Q: A histidine followed by proline, alanine and threonine marks a loop on the target, a C1q domain-containing protein from oysters (Ostreidae).

The target sequence is MVNKRLLQTSPTNINQIVAFHALMSSNTPDITAEHTLRFDMVKTNIGNGYHPATGVFIVPVTGVYVFTWTIREDVHNYHTTQLMKNTEAVDVVHLSPNGRIGEVTGIAVFMANEGDDVFVETYTQFNAGYISSYPAGRSSFSGWKLA

The starting minibinder is GFPFDMSRSDYTPAQITRAAYDFLDYLQRKVEAARREARRLGEDPSRVEVELTDRDIAIKRYFLRNLSPHMRRKFLKHFKEHLGPYLVQKELLQ

The predicted pose of the binder on its target:
């Protein structure tokens, strides 16, 4: 039996590279609930989906994506942060470092459609102080489309 | 200027959203360039003023009219919180 896709498909979507990696250049102000985090230091933005002014990735091509976010906390700070797709919280991480500097990384894998907005937002609760980012350790947001 | 053709009627909602976010990045780059120049000159970067062109104003109005209610609220929030303190109309600068 011949695979029908061998005769009908172009692999254009599977071969298109989409990837971004962005860091925070400095500590945030004190952050309360439901704040979109802005990762202003763009290191990679292939496909031009990441928008540093807003901290939002607009999906340029429908596909399966991997997203990661790293949140760094100084000793007296803690935050719960969510990866949002449109209005849906896809996953959540929390770090309360209890007297030490710490980092937590979330990772999520899901199907996203062209035009979906993906971003990191603080949850409604469990937030105190600022999110830390400086040369020795930066908070970050990254994503890429699987081949 | 920002490369966007307001006369087209065939944009998808995704294209409008992406263009609106590109426009916010464009305006933010103008503000950051002005702040960087102020620092170089020994001036207060918190007091910079960046003039919106008539075309920039028309593009902003286009997005306010054409974005979904949810995206429009996020667009306006960004303007108020991160751009508005630095952006002025030409008439207000005169």
């Amino acid at each position: 039996m011949v695979n029908k896709r061998l005769l009908q498909t172009s692999p254009t979507n599977i071969n298109q590279i989409v990837a971004f990696h962005a860091l925070m250049s400095s500590n945030t102000p004190d952050i309360t609930a439901e704040h979109t985090l802005r990762f202003d230091m763009v290191k990679t933005n292939i496909g031009n989906g990441y928008h540093p002014a807003t901290g939002v990735f607009i999906v340029p091509v429908t596909g399966v994506y991997v997203f990661t976010w790293t949140i760094r906390e100084d000793v007296h700070n803690y935050h719960t942060t969510q990866l949002m797709k449109n209005t849906e919280a896809v996953d959540v991480v929390h770090l309360s470092p209890n007297g030490r500097i710490g980092e937590v990384t979330g990772i999520a894998v899901f199907m996203a459609n062209e035009g979906d907005d993906v971003f990191v937002e603080t949850y409604t609760q469990f937030n105190a102080g600022y999110i830390s980012s400086y040369p020795a350790g930066r908070s970050s947001f990254s994503g890429w489309k699987l081949a | 200027g920002f490369p966007f053709d307001m006369s087209r009627s065939d944009y998808t909602p995704a294209q409008i959203t992406r263009a609106a976010y590109d426009f916010l990045d464009y305006l933010q780059r103008k503000v950051e360039a002005a702040r960087r120049e102020a620092r170089r000159l020994g001036e207060d970067p918190s007091r910079v003023e960046v003039e919106l062109t008539d075309r920039d104003i028309a593009i902003k109005r286009y997005f306010l009219r054409n974005l979904s209610p949810h995206m429009r609220r996020k667009f306006l929030k960004h303007f108020k919180e991160h751009l508005g303190p630095y952006l002025v109309q030409k008439e207000l600068l005169q």

How do they meet?

A: Binder helix 1 lies across that loop, H51 to T54, and the target's neighbouring strand residues V56 and I58. Helix 3 reaches target D117 and R38. Every structure and outcome here is a computed view of the interface, not a laboratory measurement.

Q: The first round pairs T17R with H78M in the binder. Is predicted binding increased, decreased or unchanged?

A: Greatly decreased. Binder T17 rests against target I58, and binder H78 against target A53 and T54. With both replaced, the binder has no reliable placement. Arginine may be too bulky, or methionine a poor stand-in for the ring, but their effects can't be separated.

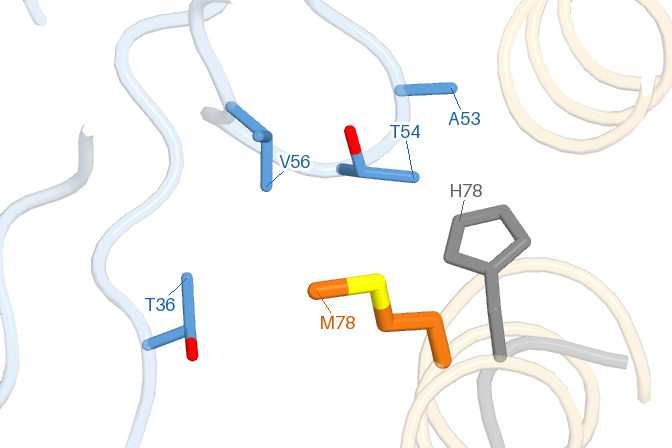
H78M near target T36, A53, T54 and V56, with the old side chain gray, the new one orange and target residues blue. Each close-up shows one of several predicted models, with close polar atoms joined by dashes; the text follows the consensus of the predictions, so the two can differ.

Q: Is R18Y an upgrade or a downgrade?

A: A predicted downgrade. Binder R18, on helix 1, hydrogen-bonds to the backbone of target G47. Tyrosine instead lies against target I58, V59 and P60 and bonds to the V59 backbone. Those contacts apparently don't repay losing the arginine's link to the loop.

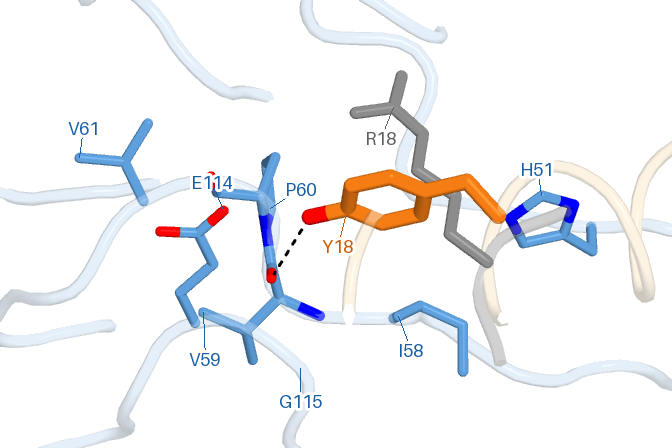
R18Y with target H51, I58, V59 and P60.

Q: I only have budget for variants that improve binding. Does D25L qualify?

A: It doesn't; predicted binding falls sharply. Binder D25, on helix 1, nestles against target H51, P52 and A53 and hydrogen-bonds to the A53 backbone. A leucine side chain cannot make that bond, which may explain why no dependable complex emerges.

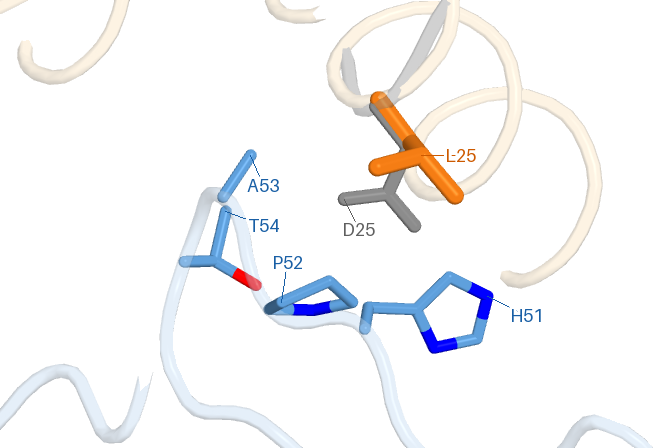
D25L, overlaid on the earlier pose, beside target H51, P52, A53 and T54.

Q: How would you classify the effect of M71Y?

A: A large decrease in predicted binding. Binder M71, on helix 3, sits against target D117, and with tyrosine the docking becomes uncertain. A rigid ring may not fit where a flexible chain does.

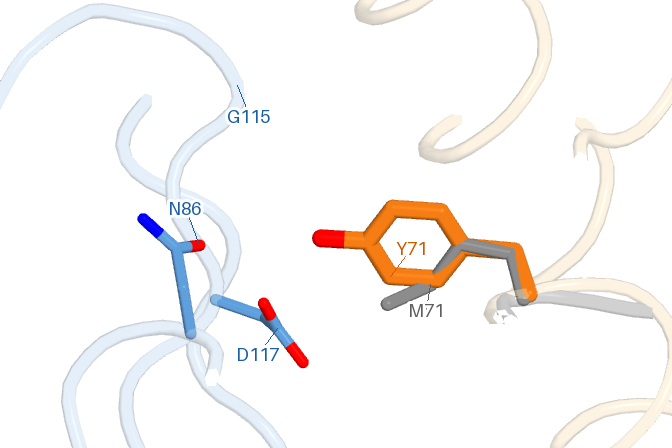
M71Y, overlaid on the earlier pose, near target N86, G115 and D117.

Q: Is D25V a step up or down?

A: A long step down in modelled binding. The aspartate's fit against target H51 to A53 gives way to an unsettled arrangement. Valine is smaller than leucine yet also fares badly, suggesting that lost polarity matters more than size.

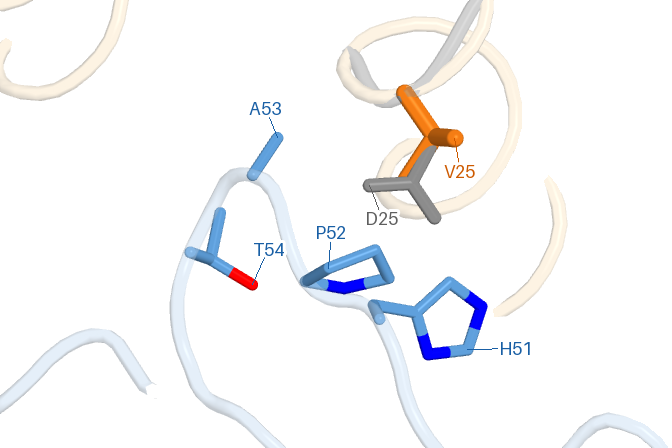
D25V, overlaid on the earlier pose, beside target H51, P52, A53 and T54.

Q: Does A14Y with H70Y earn a place in my budget?

A: It does; predicted binding goes up, and this becomes the incumbent, the design to beat. On helix 1, A14 touches only target E114, whereas Y14 also covers I58, P60 and G115. On helix 3, H70 grazes target T87, whereas Y70 rests on N86 and T87. Binder Y21 also gains a hydrogen bond to target D117. The larger rings plausibly bury more surface, though neither substitution can take the credit alone.

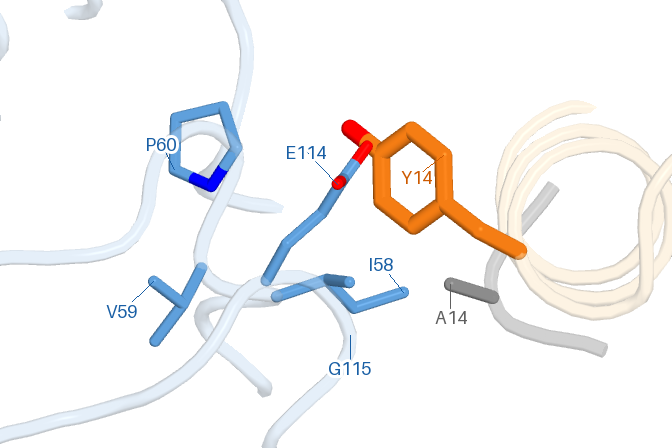
A14Y with target I58, P60, E114 and G115.

Q: On that incumbent, do T17L and D22R raise binding, lower it or leave it unchanged?

A: They lower it greatly in the prediction. Binder T17 and D22, both on helix 1, only brush target I58 and H51 respectively, yet the variant cannot be placed with confidence. Such light contacts don't explain the drop; added bulk or the charge reversal might.

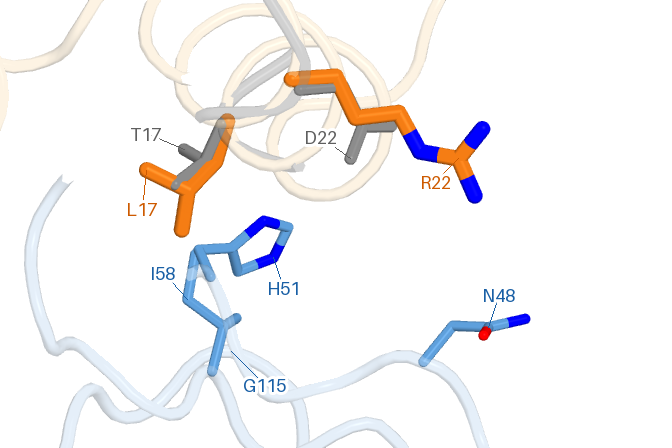
T17L and D22R near target N48, H51, I58 and G115.

Q: R18Q with Y21A: upgrade or downgrade?

A: A severe predicted downgrade. In the incumbent, R18 touches target N48 and bonds to its backbone, while binder Y21 spans target H51, T54, V56 and I58 and bonds to D117. The variant finds no convincing position. Alanine probably leaves a hollow mid-interface, though the shorter, neutral glutamine may contribute too.

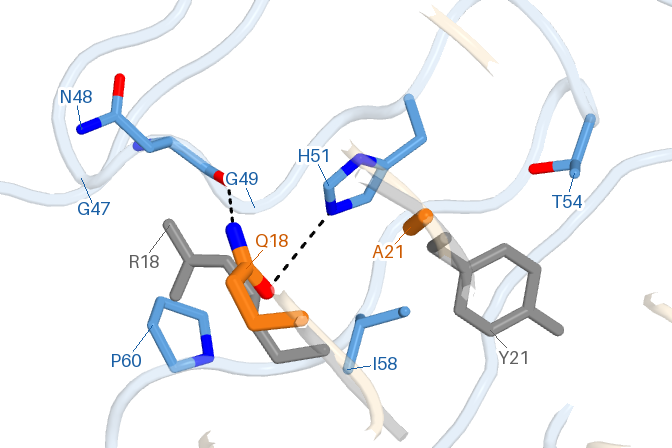
R18Q and Y21A with target N48, H51, T54 and I58.

Q: Is Y14R with R18P worth paying for?

A: No; expected binding drops steeply. Binder Y14 covers the target patch around P60, and binder R18 holds target N48, but their replacements leave no trustworthy contacts to inspect. Proline may distort helix 1, and arginine may cover that patch less well than a ring.

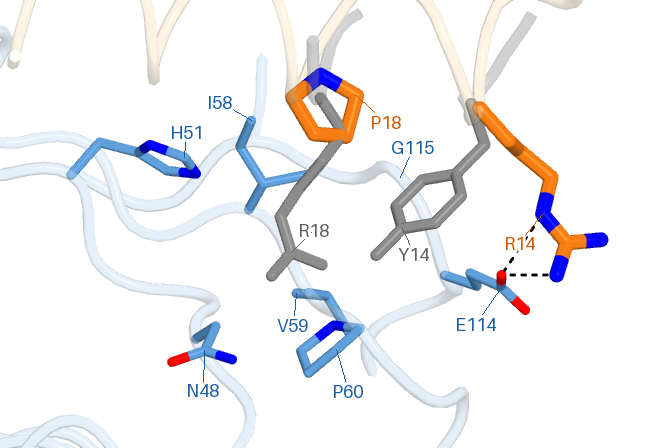
Y14R and R18P near target N48, I58, P60 and E114.

Q: How does L41R classify?

A: Predicted binding is essentially unchanged, so the incumbent stays. This position lies farther along binder helix 1, where neither leucine nor arginine keeps contact with the target.

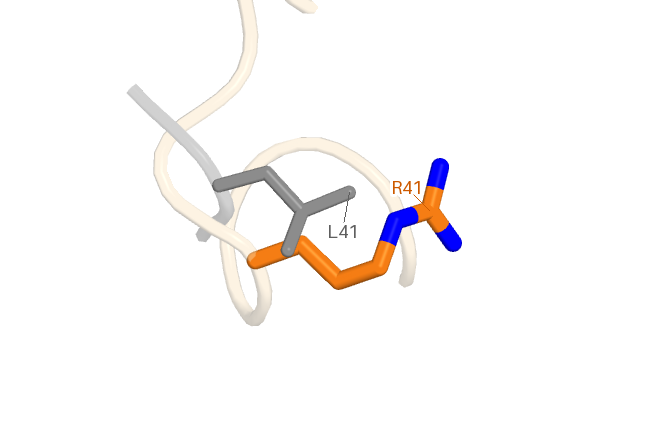
L41R, with no target residue close enough to draw.

Q: Is V48A an upgrade or a downgrade?

A: A large predicted upgrade, and the new incumbent. Binder position 48 sits in a loop, and neither valine nor alanine steadily touches the target. Elsewhere, binder T17 settles against target I58, binder Y70 against target D117, and binder K74 against target F119. Binder Y21 loses its bond to target D117, and binder H78 leaves target A53. A smaller loop residue might let the helices seat differently, but the contacts don't establish the cause.

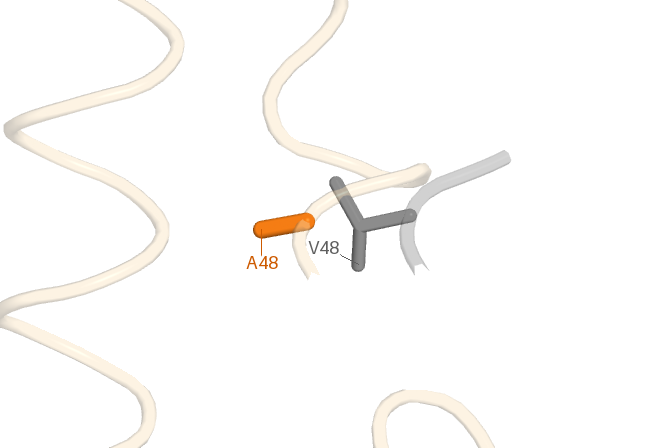
V48A, with no target residue near enough to show.

Q: With A48 carried forward, does Y21F qualify for my budget?

A: It doesn't; predicted binding is about flat, and tyrosine stays. Phenylalanine covers the same target residues, H51, T54, V56 and I58, while binder K74 shifts its packing from target F119 to D117. The ring seems to do the work here, with little help from the hydroxyl.

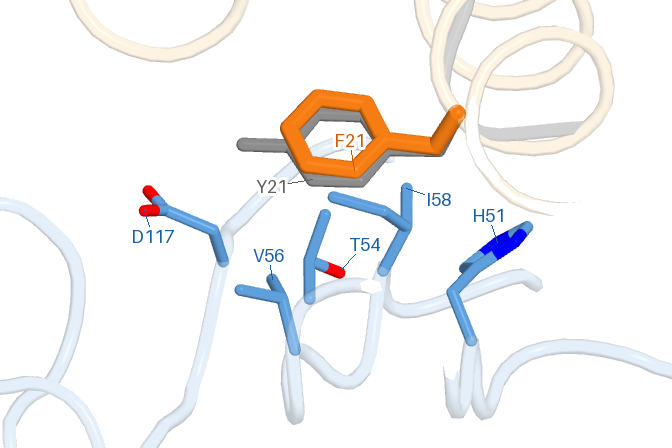
Y21F with target H51, T54, V56, I58 and D117.

Q: The next round combines Y14F and Y70V. Increased, decreased or unchanged?

A: Modelled binding is greatly decreased. Binder F14 keeps the tyrosine's contacts with target I58, P60, E114 and G115. Binder Y70 lies against target N86, T87 and D117, hydrogen-bonding to D117 and the N86 backbone, whereas valine makes no lasting contact. That loss is the likelier cause, though it isn't isolated. Binder T17 also leaves target I58, binder K74 shifts its packing from target F119 to D117, and binder R18 gains a bond to the target G47 backbone.

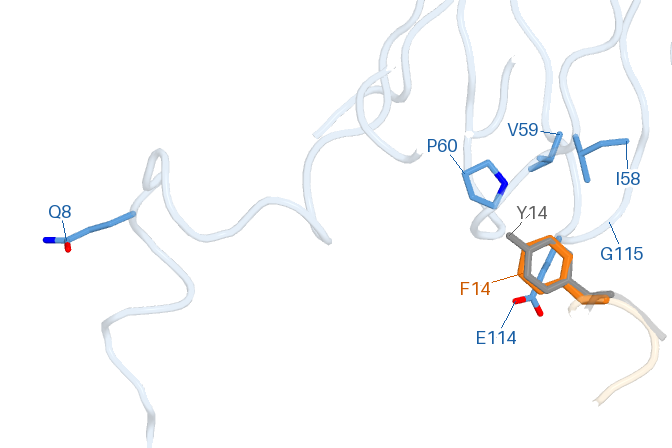
Y14F with target I58, P60, E114 and G115.

Q: Does L24Y move the design up or down?

A: Far down in predicted binding. Binder L24, on helix 1, touches target T54; tyrosine keeps that contact and adds A53. The contacts alone don't explain the loss, though a large ring might crowd the loop.

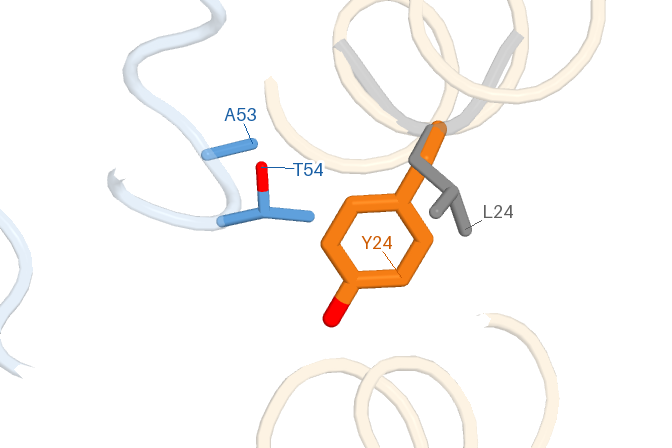
L24Y beside target A53 and T54.

Q: Would Q15T with D25N make the cut?

A: No; predicted binding falls a long way, and the binder's placement becomes unreliable. Binder Q15, on helix 1, has no steady partner, while D25 now hydrogen-bonds to target H51 as well as the A53 backbone. Asparagine has nearly the same shape without the charge, so the carboxylate may matter, although Q15T could share the blame.

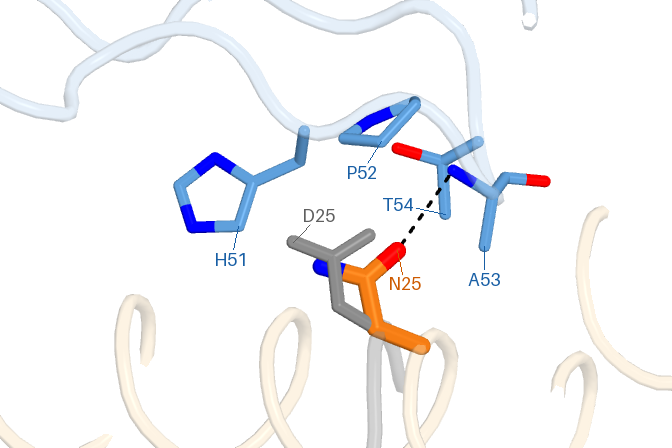
D25N beside target H51, P52, A53 and T54.

Q: And how would you classify R18Q with D25F?

A: As a large decrease in computed binding, with no well-defined complex. Binder R18 and D25 hold the target at N48 and at H51 to A53 respectively. Glutamine shortens one side chain and phenylalanine puts a nonpolar ring at the other position, so both polar links may suffer.

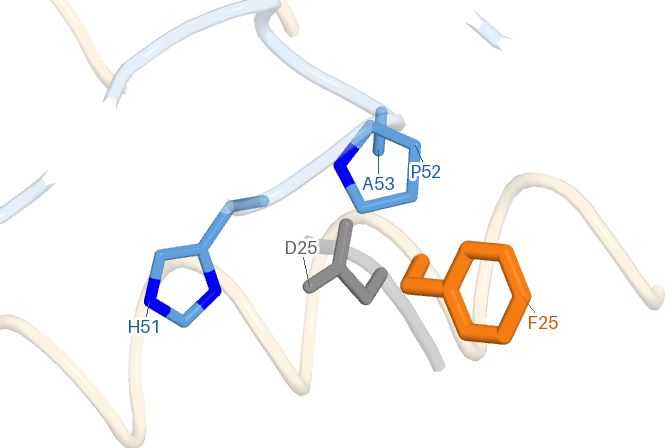
D25F beside target H51, P52 and A53.

Q: Which design ranks highest overall?

A: The one carrying A14Y, V48A and H70Y, predicted to bind far better than the start.

Its sequence is GFPFDMSRSDYTPYQITRAAYDFLDYLQRKVEAARREARRLGEDPSRAEVELTDRDIAIKRYFLRNLSPYMRRKFLKHFKEHLGPYLVQKELLQ

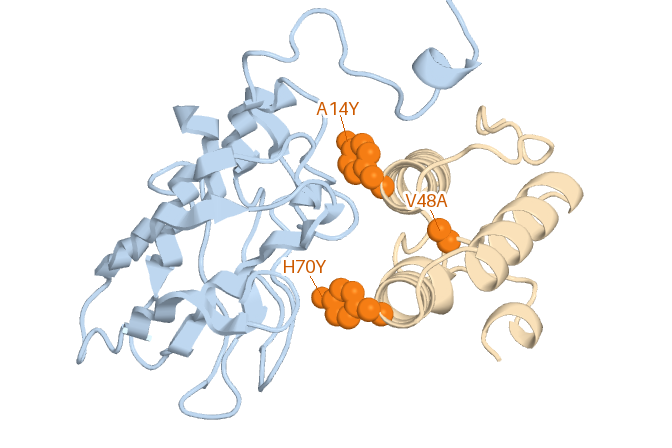
The whole final complex, with the target pale blue, the binder pale orange and side chains that differ from the start as orange spheres.

Q: What does this target want from a binder?

A: On helix 1, the predictions favor aspartate at 25, bonding to target H51 and A53, and an aromatic ring at 21, tyrosine or phenylalanine, across target H51, T54, V56 and I58. They also favor arginine at 18, reaching the target backbone around N48.

Tyrosines at binder positions 14 and 70 are favored as a pair, one covering the target's P60 patch and the other bonding to its N86 and D117. The best design also keeps M71 against target D117, a salt bridge from binder K74 to that aspartate, and alanine at binder position 48, which seems to help indirectly.

The predictions argue against hydrophobic residues at binder position 25 and tyrosine at 18, 24 or 71. Paired substitutions suggest, less firmly, that it is best to keep the charge at 25, leave T17, D22 and H78 alone, and avoid small side chains at 21 and 70 or a proline within helix 1.